Engineer: The target is signal peptidase I from Candidatus Nitrosocosmicus arcticus, possibly just one domain, and the binder is a nanobody.

Target: MINSISFLYQSSFALTTFVAASDSMAPSIRTHDIVNTDENFSFDDLKIDDIIVFRAPDPAEENKTVVSRITAVIENGNNVTGNVVLCAPIAINNPIQERTILTKGDANECSIPGIDFPIDEQNYIGKVVSVVMAK

Starting binder: EVQLAESGGGLVEPGGSLRLSCAASGRISSSYRLGWGRQAPGKQRELVATITGDGSTYYVDSVKGRFTISRDNAKNTVYLQMNSLKPEDTAVYYCNAAPDGPGAVQPLSWGQGTQVTVSS

Computed backbone of the complex, before any changes:
């Protein structure tokens, strides 16, 4: 069956492979796991609980590549969908109009400003579609 | 940017040995993590072994004690010594490389693969 086979082979030839270099997403992703990412998955289609790869937004973080779970979406004048638990306060000088994402690593108790927020189309890389455990 | 060229695959009887080699070139340094993955028919590509630039190694459970990963940093070459081969080791073996850098994930580059077949 073509439809069933397509599901098993995934929908995209553009999958990008990453290797996990930290345990920030443990237990879902651990160091050495292979992280398969769909870089063609639209930013506008992202939902709470999706796991995404992105570049850290703070320039001081030296363009670190991060994998983390979406916990909140902020848009339409600071309208928050989801839950926000911050490790440190952040100042929002102007209302956030365009869709902006906040993440948190599964191994972390809180979201780290400058790493987990703000995520927009400019620093978003792709959606994690599968993880192959290095067991 | 990174170029990976595997060699050493072939047909071998159960209990035999093979040595795979992979030369890495292009935008690569001695600090890169090098490694091997494999994909058997009908299965997902899985990690087999990894070696860091400082020589730390990691092996999946199914190959521990039988496979040994090593590297020659001067040549940016990684090796996989495969001993006590079993039919379930039959797969296409892929060399891989990832930069060593800050961040929670690093992009993996893969070679074209070399077939290993363990059969009577």
């Amino acid at each position: 069956m073509i439809n069933s086979i397509s599901f098993l082979y995934q929908s995209s030839f553009a999958l990008t492979t990453f290797v996990a270099a930290s345990d920030s997403m443990a237990p879902s992703i651990r160091t050495h796991d292979i992280v398969n990412t769909d870089e063609n998955f639209s930013f506008d289609d992202l939902k709470i609980d999706d796991i995404i790869v992105f570049r850290a937004p703070d320039p001081a973080e030296e363009n670190k590549t991060v994998v983390s779970r979406i916990t909140a979406v902020i848009e339409n004048g600071n309208n928050v969908t989801g839950n926000v638990v911050l490790c440190a306060p952040i100042a929002i000088n102007n209302p956030i109009q365009e869709r902006t994402i906040l993440t948190k690593g599964d191994a972390n108790e809180c979201s780290i400003p400058g790493i987990d927020f703000p995520i927009d189309e400019q620093n978003y890389i792709g959606k994690v579609v599968s993880v192959v455990m290095a067991k | 940017e990174v170029q990976l060229a595997e060699s050493g695959g072939g047909l071998v009887e159960p209990g035999g040995s093979l040595r795979l080699s992979c030369a890495a070139s292009g935008r690569i340094s001695s600090s890169y993590r090098l490694g091997w993955g494999r994909q058997a028919p009908g299965k997902q590509r899985e990690l087999v072994a990894t070696i860091t630039g400082d020589g730390s190694t990691y092996y999946v459970d199914s190959v521990k004690g039988r496979f040994t990963i090593s590297r020659d940093n001067a040549k940016n070459t990684v090796y996989l010594q495969m001993n006590s081969l079993k039919p379930e080791d039959t797969a296409v073996y892929y060399c891989n490389a990832a930069p060593d850098g800050p961040g929670a994930v690093q992009p993996l580059s893969w070679g074209q693969g070399t077939q290993v077949t363990v059969s009577s």

Where is the site?

Analyst: It spans target strands around T17–A20, H32–N36 and T65–V67, plus nearby loops and the tail ending in A134 and K135. Numbering is sequential along each chain, not an antibody scheme. All structures and outcomes here are computed predictions, untested by experiment.

Engineer: In CDR2, the binder's Y58 rests against target H32 and hydrogen-bonds to the A134 backbone. Does Y58F make the predicted association less stable?

Analyst: No, it becomes more stable, and this becomes the parent sequence. F58 loses the hydrogen bond but lies against both H32 and A134, suggesting that this spot values a nonpolar ring over a hydroxyl.

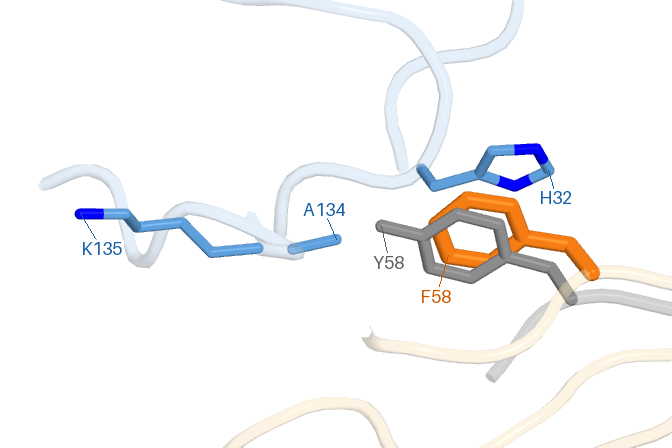
Y58F beside target H32, A134 and K135, with the old side chain gray, the new one orange and target residues blue. Dashes in these pictures mark polar contacts in a single prediction; the text counts only contacts that most of the models share.

Engineer: In CDR3, G103 grazes target A21, K64 and T65, while A104 makes backbone hydrogen bonds with A21, S22 and T65. Does F58Y/G103S/A104D, which also restores the tyrosine, disrupt association?

Analyst: No, predicted association is about the same, so the parent sequence stays. S103 bonds to the target's T65 backbone, and D104 adds hydrogen bonds to S22, S24 and the V67 backbone. Binder V105 loses its backbone bond to T65. Gains and losses may cancel.

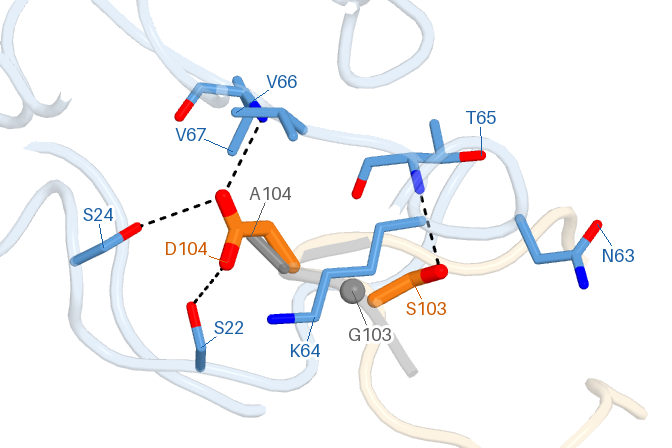
A104D and G103S with target S22, S24 and N63–V67.

Engineer: Is binding gained or reduced with F58S, which removes the ring lying against target H32 and A134?

Analyst: Greatly reduced, in the prediction. Serine hardly reaches A134, and binder L47 and V60 lose contact with H32 and A134 respectively. The ring probably holds this patch together.

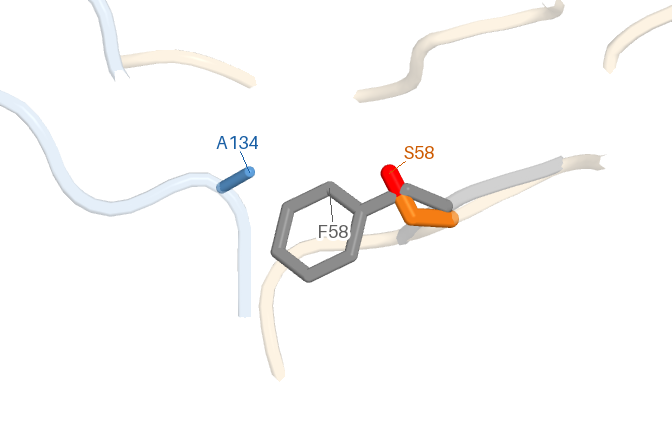
F58S near target A134, with the old binder laid onto the new pose.

Engineer: Binder P102 touches target K64, and P107 touches F18. Could F58Q/P102E/P107I, replacing both along with the ring, give a tighter hold?

Analyst: No, the predicted hold is far looser, with no reliable placement of the binder. Losing the ring and two loop-stiffening prolines could each matter.

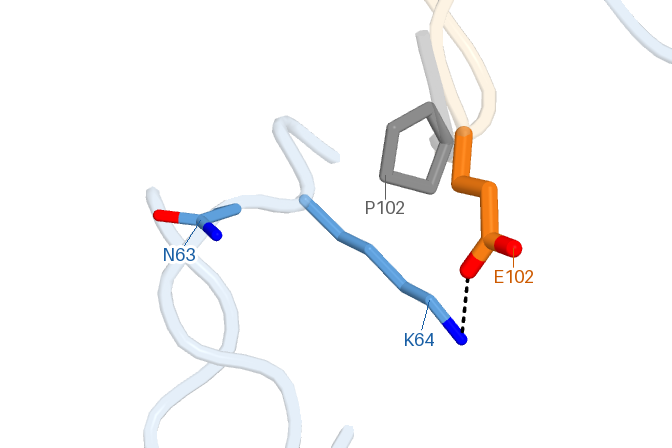
P102E near target N63 and K64.

Engineer: G103 only skims the target. Should G103D be considered a gain-of-binding variant?

Analyst: No, it is predicted to lose binding. Aspartate contacts target K64 and hydrogen-bonds to T65, while binder D61 loses some contact with K135. These contacts don't readily explain the loss; perhaps the turn needs glycine's flexibility.

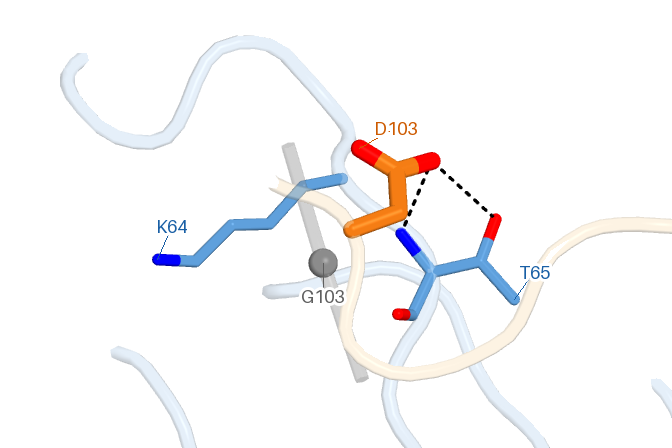
G103D beside target K64 and T65.

Engineer: Binder Q106 pairs its backbone with target V19. Does G103D/A104D/Q106I, also changing the glycine and alanine beside T65, make association less stable?

Analyst: Yes, predicted stability falls. D104 bonds to target S22 and S24 and forms a salt bridge with K64, and I106 touches A21. However, binder L47, V60 and D61 lose contacts with the target's tail. G103D, unfavorable alone, may contribute.

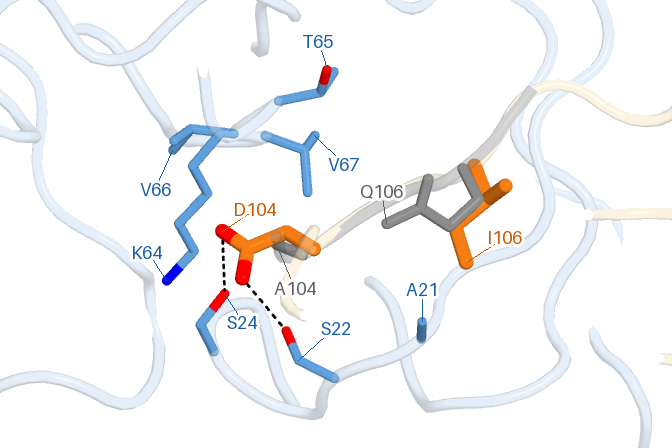
A104D and Q106I with target A21, S22, S24 and K64–V67.

Engineer: Does Q106I alone, at that backbone pairing with V19, disrupt association?

Analyst: Yes, the modelled association weakens. Isoleucine keeps the pairing and touches target A21, but binder A104 loses its backbone bond to S22. The branched side chain may nudge the loop out of position.

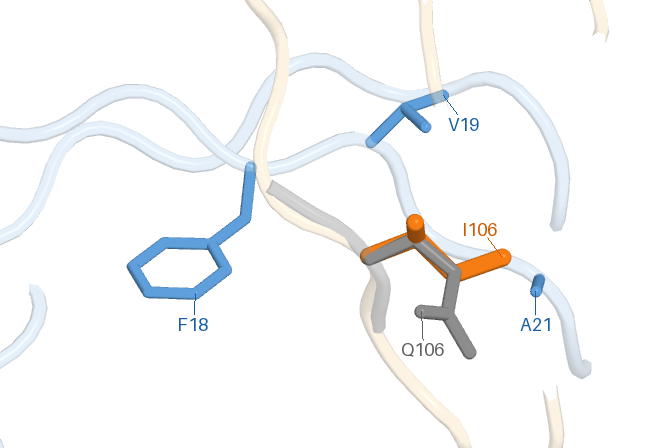
Q106I near target F18, V19 and A21.

Engineer: Binder L108 bonds to the target's T17 backbone and nestles against T17, F18 and V19. Is binding gained or reduced with G103R/P107W/L108F, which also replaces the glycine near K64 and the proline on F18?

Analyst: Predicted binding is sharply reduced, and no dependable pose emerges. Three larger side chains may crowd a loop that runs close to the target's backbone.

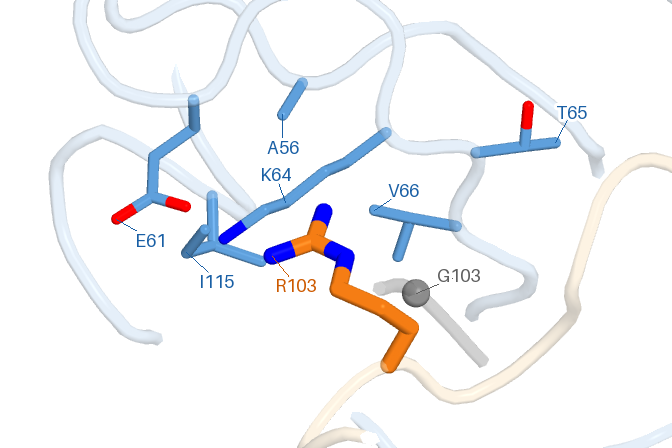
G103R with target residues including E61, K64, T65 and V66.

Engineer: Could P102I/G103S/P107A, changing the same glycine and the prolines on target K64 and F18, tighten the hold?

Analyst: No, the computed hold is much looser. S103 bonds to the target's N63 and T65 backbones and A107 still meets F18, but I102 only brushes N63 and K64. Binder A104 loses its S22 bond, and contacts with the tail thin out. The prolines may help set the loop's shape.

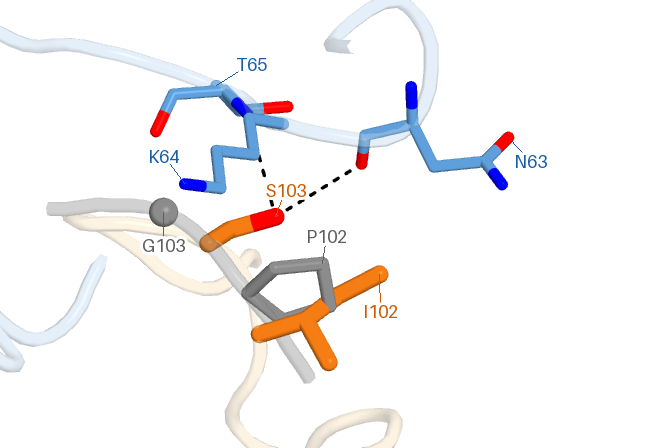
G103S and P102I beside target N63, K64 and T65.

Engineer: L108 covers target T17 through V19. Should L108I count as a gain-of-binding variant?

Analyst: No, it loses predicted binding. Isoleucine keeps those contacts and adds target I34, so the contacts don't explain it. Leucine's shape may simply fit better.

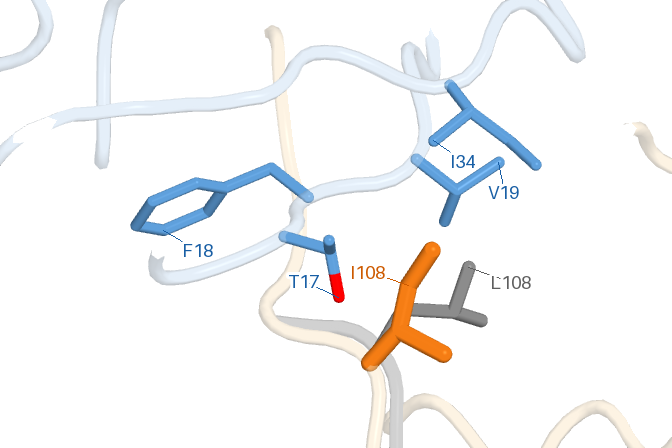
L108I against target T17, F18, V19 and I34.

Engineer: F58R/P107T/L108F changes the ring on target H32 and A134 and two residues on F18. Does it make association less stable?

Analyst: Yes, it is modelled as less stable, in a different pose. R58 forms a salt bridge with target D33 and contacts H32 and V132–A134. But T107 has no lasting contact and F108 scarcely meets T17, so the new bridge apparently cannot offset losing that strand.

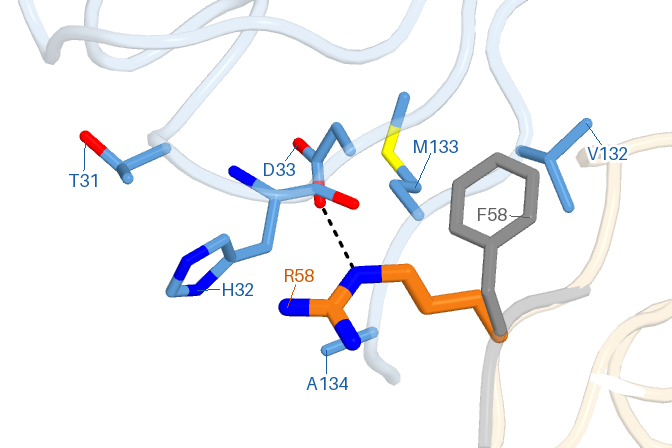
F58R near target H32, D33 and V132–A134, with the old binder laid onto the new pose.

Engineer: Does F58N, again replacing the ring against target H32 and A134, disrupt association?

Analyst: Yes, severely, according to the prediction. Asparagine just grazes H32, binder V60 loses A134, and D61 loses its backbone bond to K135. As with serine, a small polar group seems unable to support the target's tail.

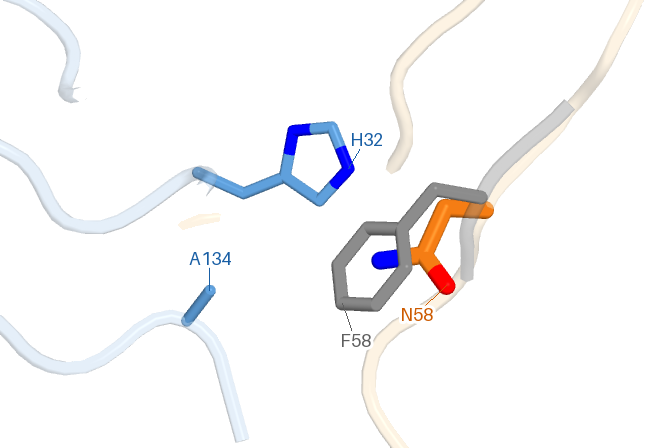
F58N near target H32 and A134.

Engineer: In CDR1, binder R33 touches target V19 and hydrogen-bonds to H32. D54 in CDR2 has no persistent contact, and A104 has its backbone bonds. Is binding gained or reduced with R33Q/D54G/A104D?

Analyst: Predicted binding is gained, and this becomes the parent sequence. Q33 only skims V19, and G54 stays clear of the target. D104 keeps the backbone bonds, hydrogen-bonds to S22, S24 and the V67 backbone, and lies against V66 and V67. Serine hydroxyls suit a carboxylate, so D104 plausibly helps, but no trial isolates it.

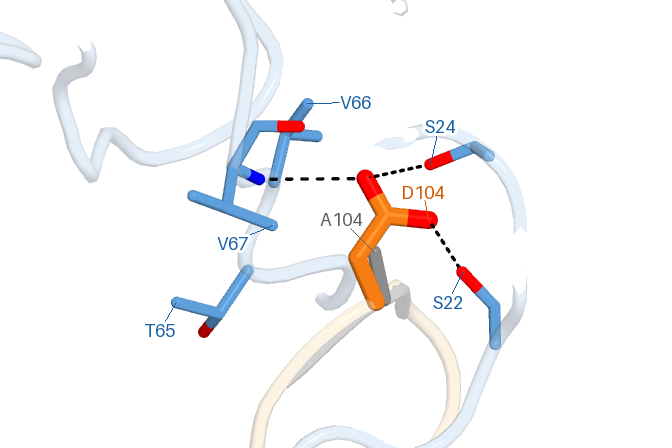
A104D among target S22, S24 and T65–V67.

Engineer: Binder V105 sits against target F18, V19, T65 and V67, P102 now meets N63 and K64, and L108 still covers T17–V19. Could P102Y/V105L/L108Y give a tighter hold?

Analyst: No, a far looser one is predicted. L105 reaches target A20, V35 and V53, but Y102 hardly contacts the target, Y108 retains only V19, and D104 loses its backbone bond to S22. The added bulk probably displaces the loop.

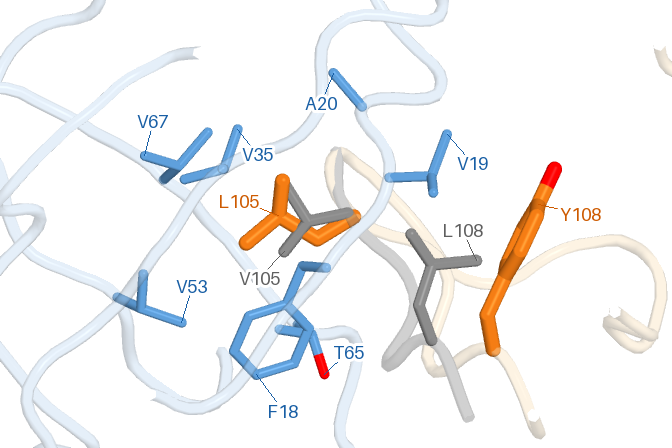
V105L and L108Y with target F18–A20, V35, V53, T65 and V67.

Engineer: Should P102E/D104H/L108T, replacing the proline on target K64, the aspartate at S22 and S24, and the leucine on T17–V19, be considered a gain-of-binding variant?

Analyst: No, predicted binding drops steeply. E102 forms a salt bridge with K64 and T108 keeps leucine's partners, while H104 loses the side-chain bond to S22. Most contacts survive, so they don't explain a drop this large.

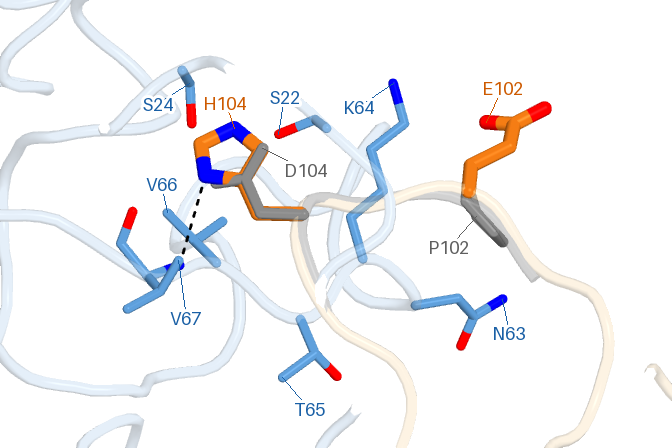
D104H and P102E near target S22, S24 and N63–V67.

Engineer: Which design comes out best overall?

Analyst: The one carrying R33Q/D54G/Y58F/A104D. Its predicted binding is far better than the starting binder's, with a confidently modelled interface.

Final binder: EVQLAESGGGLVEPGGSLRLSCAASGRISSSYQLGWGRQAPGKQRELVATITGGGSTFYVDSVKGRFTISRDNAKNTVYLQMNSLKPEDTAVYYCNAAPDGPGDVQPLSWGQGTQVTVSS

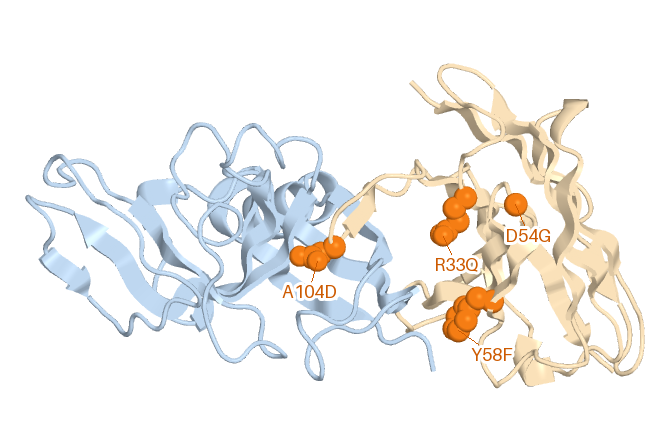
The final complex, with the target pale blue, the binder pale orange and side chains that differ from the start as orange spheres.

Engineer: What does this target want from a binder?

Analyst: The predictions favor a CDR3 that pairs its backbone with target T17, V19, A21, S22 and T65. Its best version has aspartate at 104 facing the serines, compact V105 in the hydrophobic patch, and glutamine at 106 and leucine at 108 rather than isoleucine. They also favor phenylalanine at 58 against target H32 and A134, with binder L47, V60 and D61 holding the tail and W110 covering T17 and I34.

They disfavor small polar residues at 58 and aspartate at 103. Bulky CDR3 substitutions and replacements of P102 or P107 also fare poorly, though only tried in combination. Extra contacts alone are no sign of better predicted binding.